Single replacements in a minibinder against a DUF1311 domain-containing protein

The target was a DUF1311 domain-containing protein from Pseudomonadota, represented by the sequence: MSKPIRLSFIAFVLYSPFAFAEPLPKSAKEAGARYAQALGAAETCDGLRVGKMAEALKNEFSGNDLKAFNAQAADVYASWQKVKNCSRPLDPNPCRIMIQLSCQSAVSEIGPEGSAIPHLLEIGGH

The starting design was a minibinder of 63 residues: EPSEDELREAAKYIVELLRYSKKNDELSEEVVREIRKIMKNLGPEERPLFFEYVFEILEELDQ

Here is the predicted structure of the unmutated complex.
Amino acid sequence: MSKPIRLSFIAFVLYSPFAFAEPLPKSAKEAGARYAQALGAAETCDGLRVGKMAEALKNEFSGNDLKAFNAQAADVYASWQKVKNCSRPLDPNPCRIMIQLSCQSAVSEIGPEGSAIPHLLEIGGH
Amino acid sequence: EPSEDELREAAKYIVELLRYSKKNDELSEEVVREIRKIMKNLGPEERPLFFEYVFEILEELDQ
Repeated sequence: MSKPIRLSFIAFVLYSPFAFAEPLPKSAKEAGARYAQALGAAETCDGLRVGKMAEALKNEFSGNDLKAFNAQAADVYASWQKVKNCSRPLDPNPCRIMIQLSCQSAVSEIGPEGSAIPHLLEIGGH
Repeated sequence: EPSEDELREAAKYIVELLRYSKKNDELSEEVVREIRKIMKNLGPEERPLFFEYVFEILEELDQ
């Protein structure tokens, strides 16, 4: 019985940072969306700033993957600008709720303990 | 995985619920729960189209 081989395989998987949240076929588009989510949330939400991992994420792509990254990022960022610029002086609740939920989702998904990609967005200070 | 039609219908639903809200503490809380349920089914790739439909409906109501 090769029990030690199974433990080595498990340890390798557990220690591999590349096994985390970026599946290869869709990761460039999803990474672009998450990158723009970080930029948009930092500009829209109080007390948030773009984390160092956002630029590191972008730098992992080149060629056609970078094109897909940038196209998706542009689309998501444009949507954040509409959310940020939402203004309804006589009926403000739709704007406030959309902003609140977008900001909460961003912290939950890409914040310091982000469920999708941590540290794309940071809370407060430097 | 929602289709464009499903996103548009979800956007209509949310805007209608927002318009009927008269008690910001109760109905706003219910609207937040409904939008959060929709957001759970949306990845960051799908949210721009959903918000675009929400904004389209809001602009139509402003006329």

None of these binders was made or assayed, and all structures and effects on binding are computed predictions.

The first mutant carried P48I, in the binder's third helix, where the proline lay against target residues D75, V76 and S79. The replacement was predicted to be neutral. Isoleucine still touched V76 and S79 but no longer D75, so its extra hydrocarbon apparently found no useful new surface. The starting sequence remained the working design, the one on which the next replacement was made.

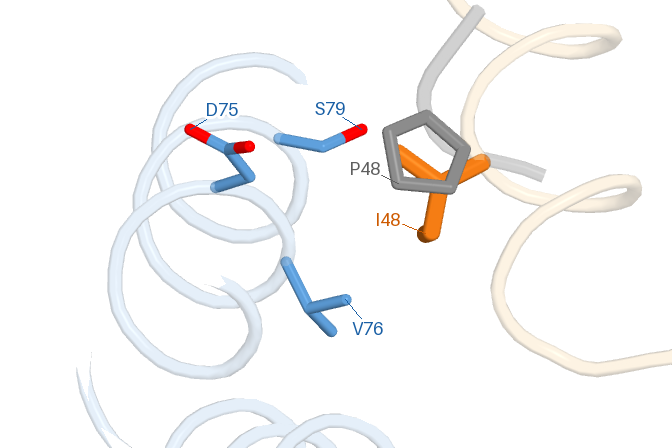
P48I, with the old side chain in gray, the new one in orange and target residues D75, V76 and S79 in blue. In every panel, a dashed line is a polar contact in that particular model; the text follows the consensus of the predictions, so the two can differ.

In the first helix of the binder, L18F replaced a leucine whose only partner was the target's P94. The predicted effect was strongly beneficial, and this mutant became the working design. Phenylalanine kept P94 and also reached the target's I97 and M98, while elsewhere binder R36 settled against target L101 and binder P48 against target W80. The larger, flat ring probably covered a hydrophobic patch that leucine had only partly buried.

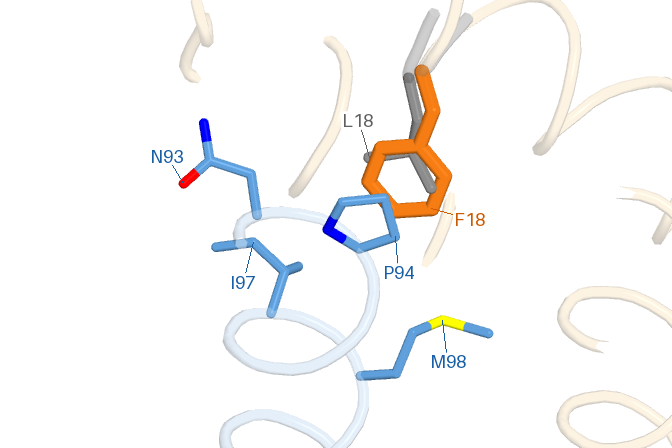
L18F beside target residues N93, P94, I97 and M98.

E52A removed a third-helix glutamate that rested on the target's S79 and K82, forming a hydrogen bond with the serine and a salt bridge with the lysine. The change was predicted to be neutral and was not kept. Alanine retained only a packing contact with K82. Polar bonds at a protein surface compete with water, which may be why these two seemed to add little.

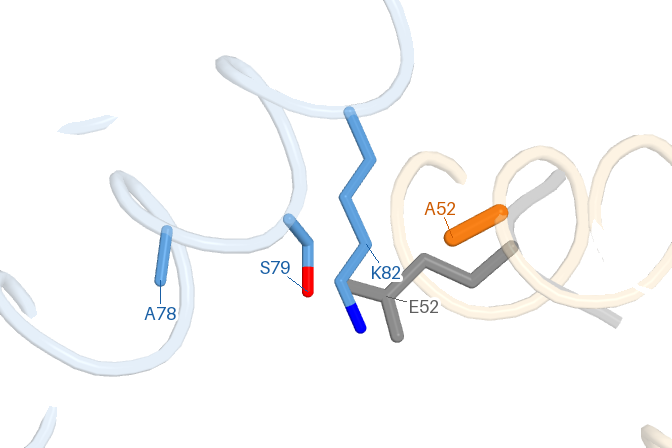
E52A with A78, S79 and K82 of the target.

The next replacement, L49K, altered a third-helix leucine that only grazed target S79. It was predicted to be beneficial and joined L18F in the working design. The lysine formed a salt bridge with target D75. A hydrophobic side chain with little to bury had given way to a long, positively charged one within reach of a carboxylate, which likely accounted for the gain.

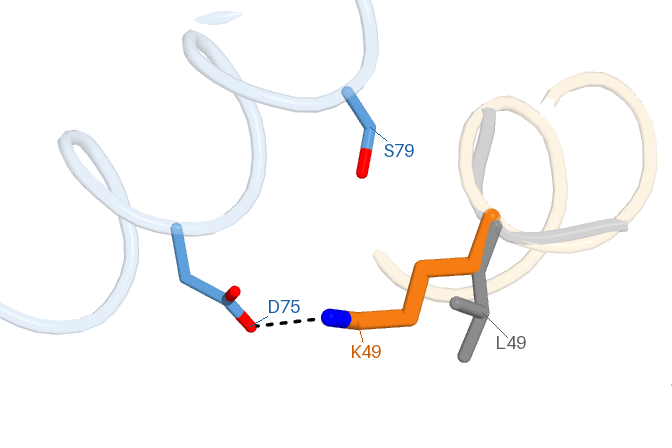
L49K near target residues D75 and S79.

P44V changed the loop between the binder's second and third helices, where the proline sat against target A33 and R34. This mutant was predicted to be deleterious and was set aside. Valine touched the same two residues, but the binder shifted on the target. Binder E45 gained contacts with target K29, E30 and Q72, whereas binder M39 left target L101, binder P48 left target W80, and binder E52 lost its hydrogen bond to target S79. The cost seemed to lie in this repositioning, perhaps permitted by the loss of proline's backbone constraint.

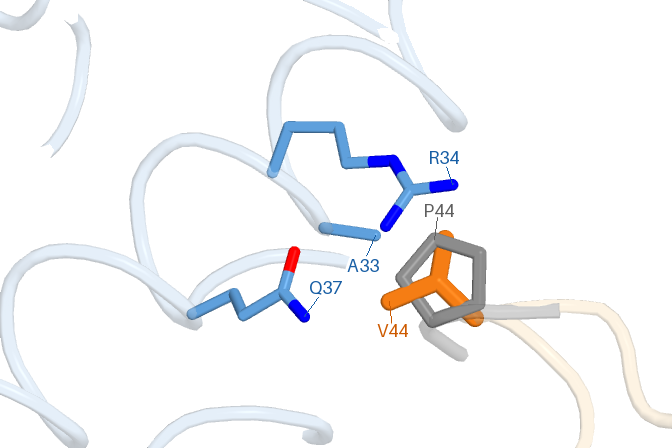
P44V alongside target residues A33, R34 and Q37.

E52A was then revisited with K49 present in the binder. Here the glutamate was hydrogen-bonded to target S79 and both touched target K82 and paired with its charge. Once more the replacement was predicted to be neutral, leaving the working design unchanged. Alanine again kept contact with K82 alone, supporting the inference that the carboxylate was dispensable.

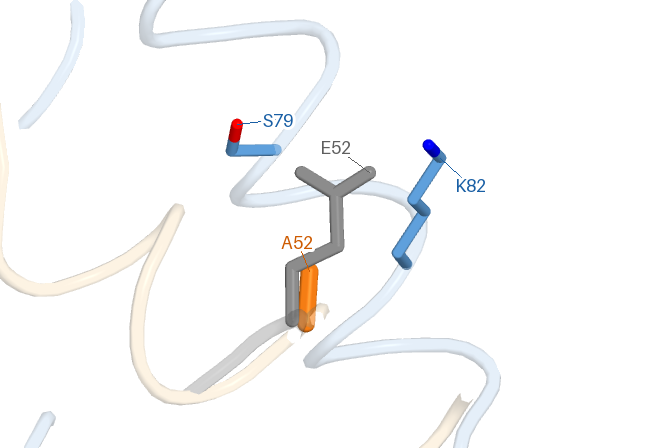
E52A next to the target's S79 and K82.

P44W put tryptophan in place of the loop proline that contacted target A33 and R34. It was predicted to be strongly deleterious, and proline was retained. The indole touched target K29, E30, A33 and Q72 but not R34, and the binder moved. Its P48 exchanged target W80 for D75 and V76, and its F55 gained target K82, but its R36 and M39 both came away from target L101. Accommodating so large a ring probably pulled the second helix from part of its hydrophobic seat.

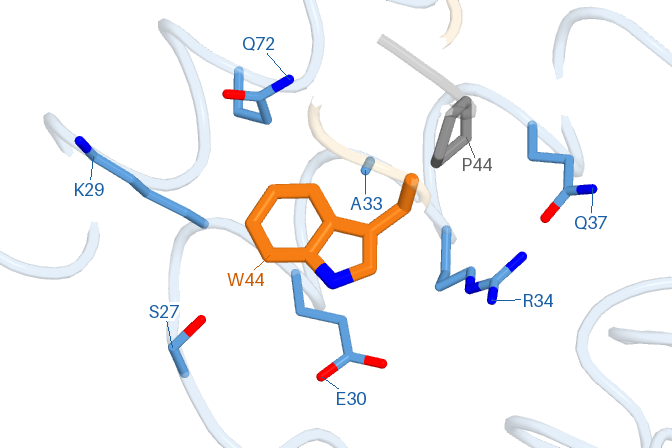
P44W among target residues including K29, E30, A33, R34 and Q72.

With P48F, the change returned to the third-helix proline, which in the working design now rested on target S79 and W80. A strongly deleterious effect was predicted, and the mutant was dropped. Phenylalanine contacted target D75, V76 and S79 but not W80, the binder was displaced, and the hydrogen bond from binder E52 to target S79 disappeared. Since isoleucine had been tolerated, albeit in the starting design, the site appeared to have room for a moderate side chain but not an aromatic ring.

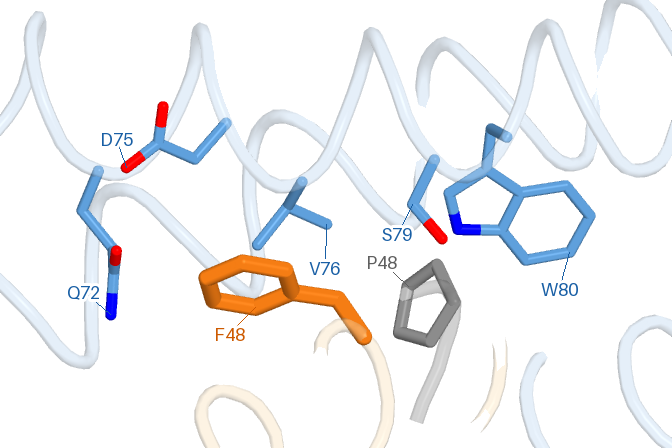
P48F with target residues Q72, D75, V76, S79 and W80.

Another loop mutant, P44Y, exchanged the proline lying on target A33 and R34 for tyrosine. This was predicted to be strongly deleterious and was not carried forward. Tyrosine made a hydrogen bond to target S27 and lay against the same four residues as tryptophan had. The binder shifted in a similar way, with its R36 and M39 losing target L101 and its P48 leaving target S79 for D75 and V76. Added contacts at the loop apparently could not repay the packing disturbed elsewhere.

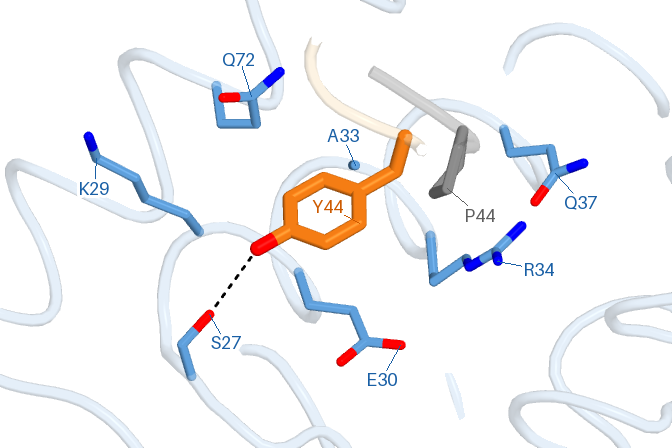
P44Y among target residues including S27, K29, E30, A33, R34 and Q72.

K22A shortened a first-helix lysine that leaned on D91, in a loop of the target. The replacement was predicted to be deleterious, so lysine stayed. Alanine scarcely reached D91. The long side chain probably supplied useful packing, and its positive charge may have suited the aspartate, although no salt bridge was modelled.

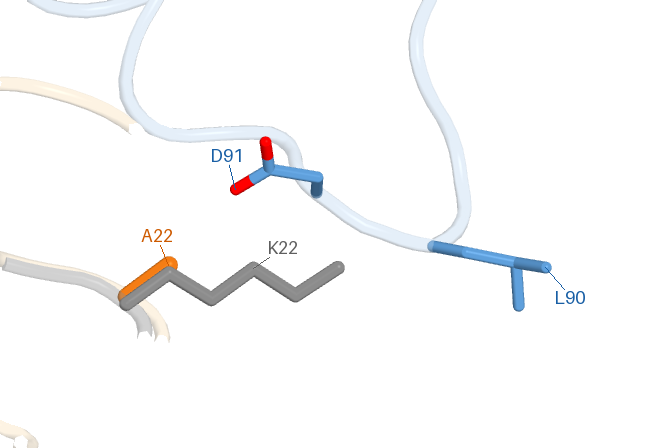
K22A beside target residues L90 and D91.

In L58Y, tyrosine replaced a third-helix leucine that packed against target R88 and P94 and whose backbone formed a hydrogen bond with R88. The predicted effect was deleterious, and the working design kept leucine. Tyrosine preserved both packing contacts, but the backbone hydrogen bond was gone. Its bulkier ring may have kept the arginine from approaching the main chain.

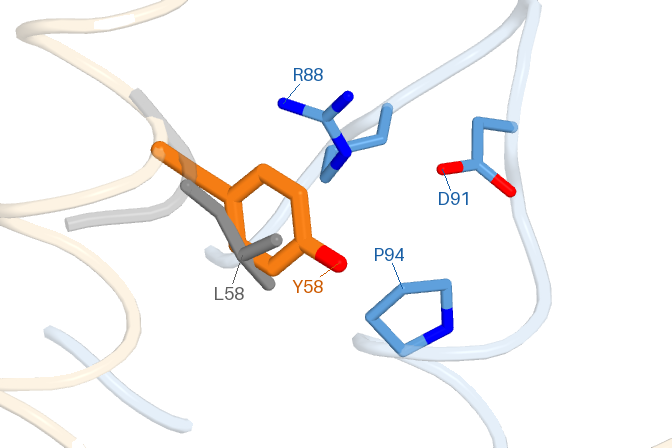
L58Y with R88, D91 and P94 of the target.

F18L restored the original first-helix residue in place of the phenylalanine spanning target P94, I97 and M98. The reversal was predicted to be deleterious and was rejected. Leucine again reached only P94, which strengthened the inference that broader coverage of this hydrophobic patch underlay the advantage of the ring.

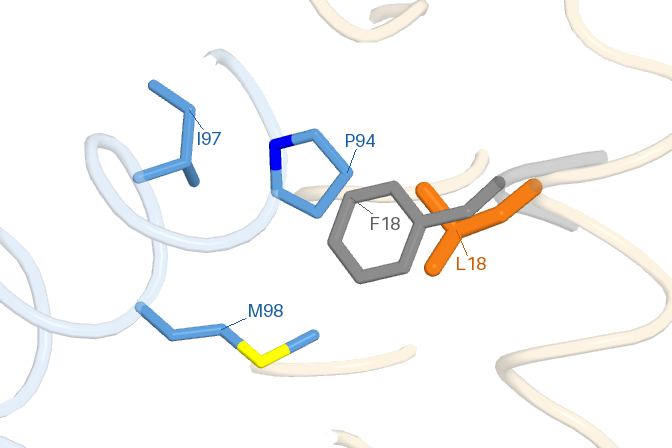
F18L near target residues P94, I97 and M98.

K49A removed the third-helix lysine that was paired with target D75. This replacement was predicted to be strongly deleterious, and K49 was kept. Alanine made no consistent contact with the target, and the binder changed position. Binder E45 met target Q72 and binder P48 met target D75 and V76, while binder K22 lost target D91 and binder R36 and M39 lost target L101. The salt bridge may therefore have helped to orient the whole binder, although the loss of side-chain length could also have contributed.

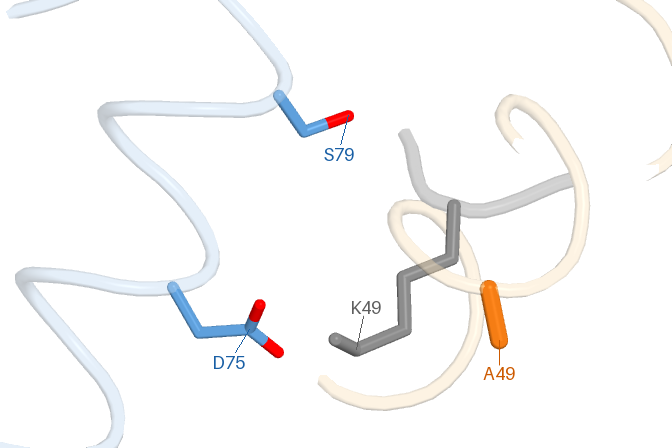
K49A alongside the target's D75 and S79.

F51N placed a small polar residue in the third helix, where phenylalanine had contacted target V83, M98 and S102. The mutant was predicted to be strongly deleterious and was discarded. Asparagine kept M98 and formed a hydrogen bond to target S79, but gave up V83 and S102. The binder shifted, bringing its E45 to target E30 and Q72, separating its R36 from target L101 and its P48 from target W80, and breaking the bond from its E52 to S79. A hydrogen bond was presumably a poor substitute for a ring buried against largely nonpolar surface.

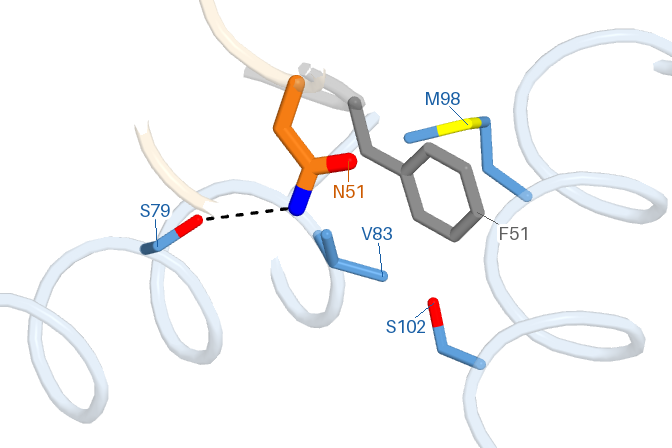
F51N with target residues S79, V83, M98 and S102.

One turn further along that helix, F55V replaced a phenylalanine lying against target V83, C86, C95 and M98. The change was predicted to be beneficial and entered the working design. Valine touched only target K82 and C86, and binder E52 gained packing against target S79 while losing its salt bridge to K82. These contacts did not readily explain the improvement, though the ring may have been somewhat crowded.

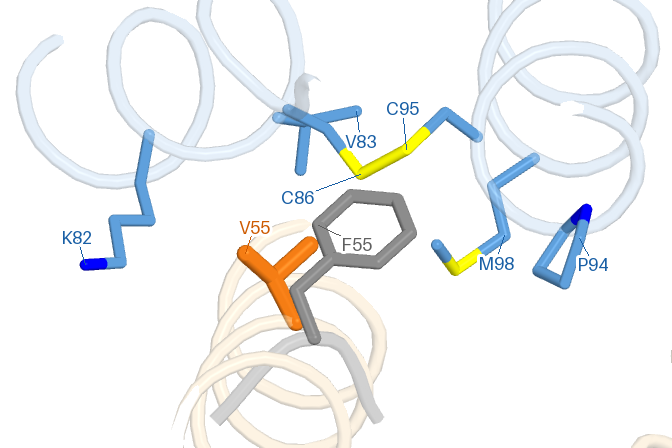
F55V among target residues K82, V83, C86, P94, C95 and M98.

P44V was tried again with V55 in the binder, the loop proline still resting on target A33 and R34. This time it was predicted to be neutral, and proline remained. Valine held both contacts and added target Q37, without the displacement seen earlier. Its effect thus seemed to depend on the rest of the interface, with a penalty arising when the binder moved.

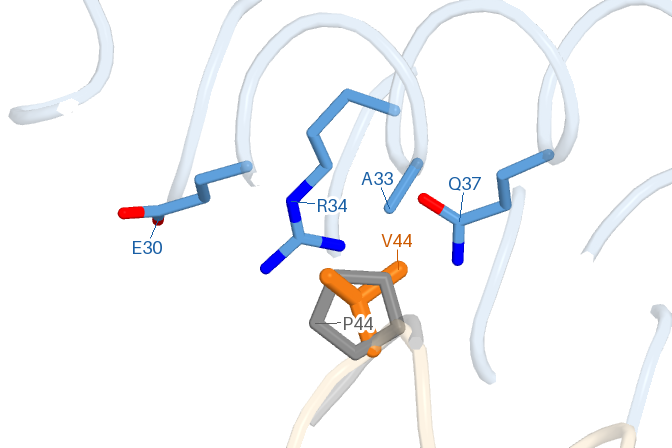
P44V beside target residues E30, A33, R34 and Q37.

V32E introduced a charge into the second helix, at a valine that touched target I97 and L101. A neutral effect was predicted, and the replacement was not adopted. Glutamate kept I97 but lost L101. The position probably lay at the rim of the hydrophobic patch, where the side chain's methylene groups could pack while its carboxylate faced water.

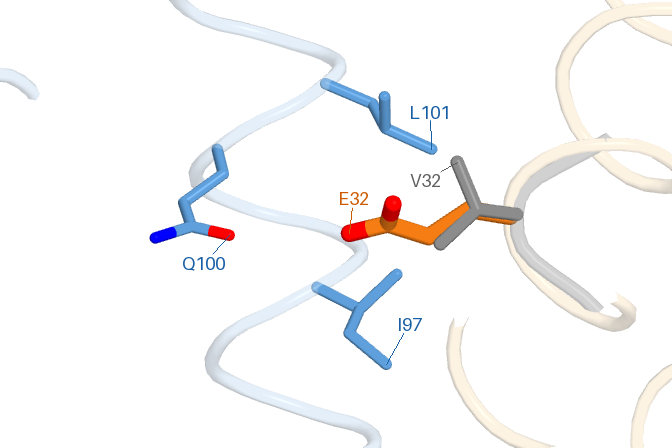
V32E with the target's I97, Q100 and L101.

The best design overall combined L18F, L49K and F55V, which together were predicted to be strongly beneficial relative to the start. Its interface was modelled with confidence, and its sequence was: EPSEDELREAAKYIVELFRYSKKNDELSEEVVREIRKIMKNLGPEERPKFFEYVVEILEELDQ

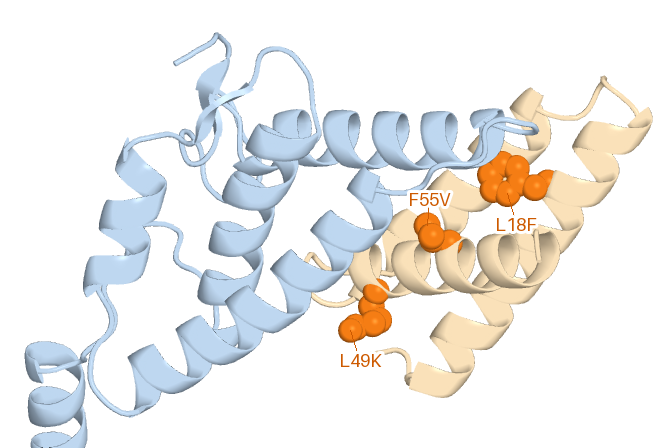
The whole final complex, with the target in pale blue, the binder in pale orange and the side chains that differ from the start as orange spheres.

Taken together, the predictions favored a binder that covered the target's hydrophobic surface at P94, I97, M98 and L101. On the binder, phenylalanine was preferred to leucine at position 18 and to asparagine at 51, while I35, R36 and M39 lay against target L101 and V54 against target M98. Size had to be matched to each site, since valine was preferred to phenylalanine at 55 and leucine to tyrosine at 58. Around this core, the predictions favored lysines at 49 and 22, facing target D75 and D91 respectively. The final model also paired binder R47, E59 and D62 with target E109, K82 and R88, though no mutant probed those salt bridges.

Binder position 52 tolerated alanine and position 32 glutamate. The changes to avoid, according to the predictions, were aromatic rings at 44 or 48, where nothing tried improved on proline, a small polar residue at 51, and truncation of either lysine. The most deleterious replacements all moved the binder on the target, and the new contacts they created did not make up for the arrangement they disturbed.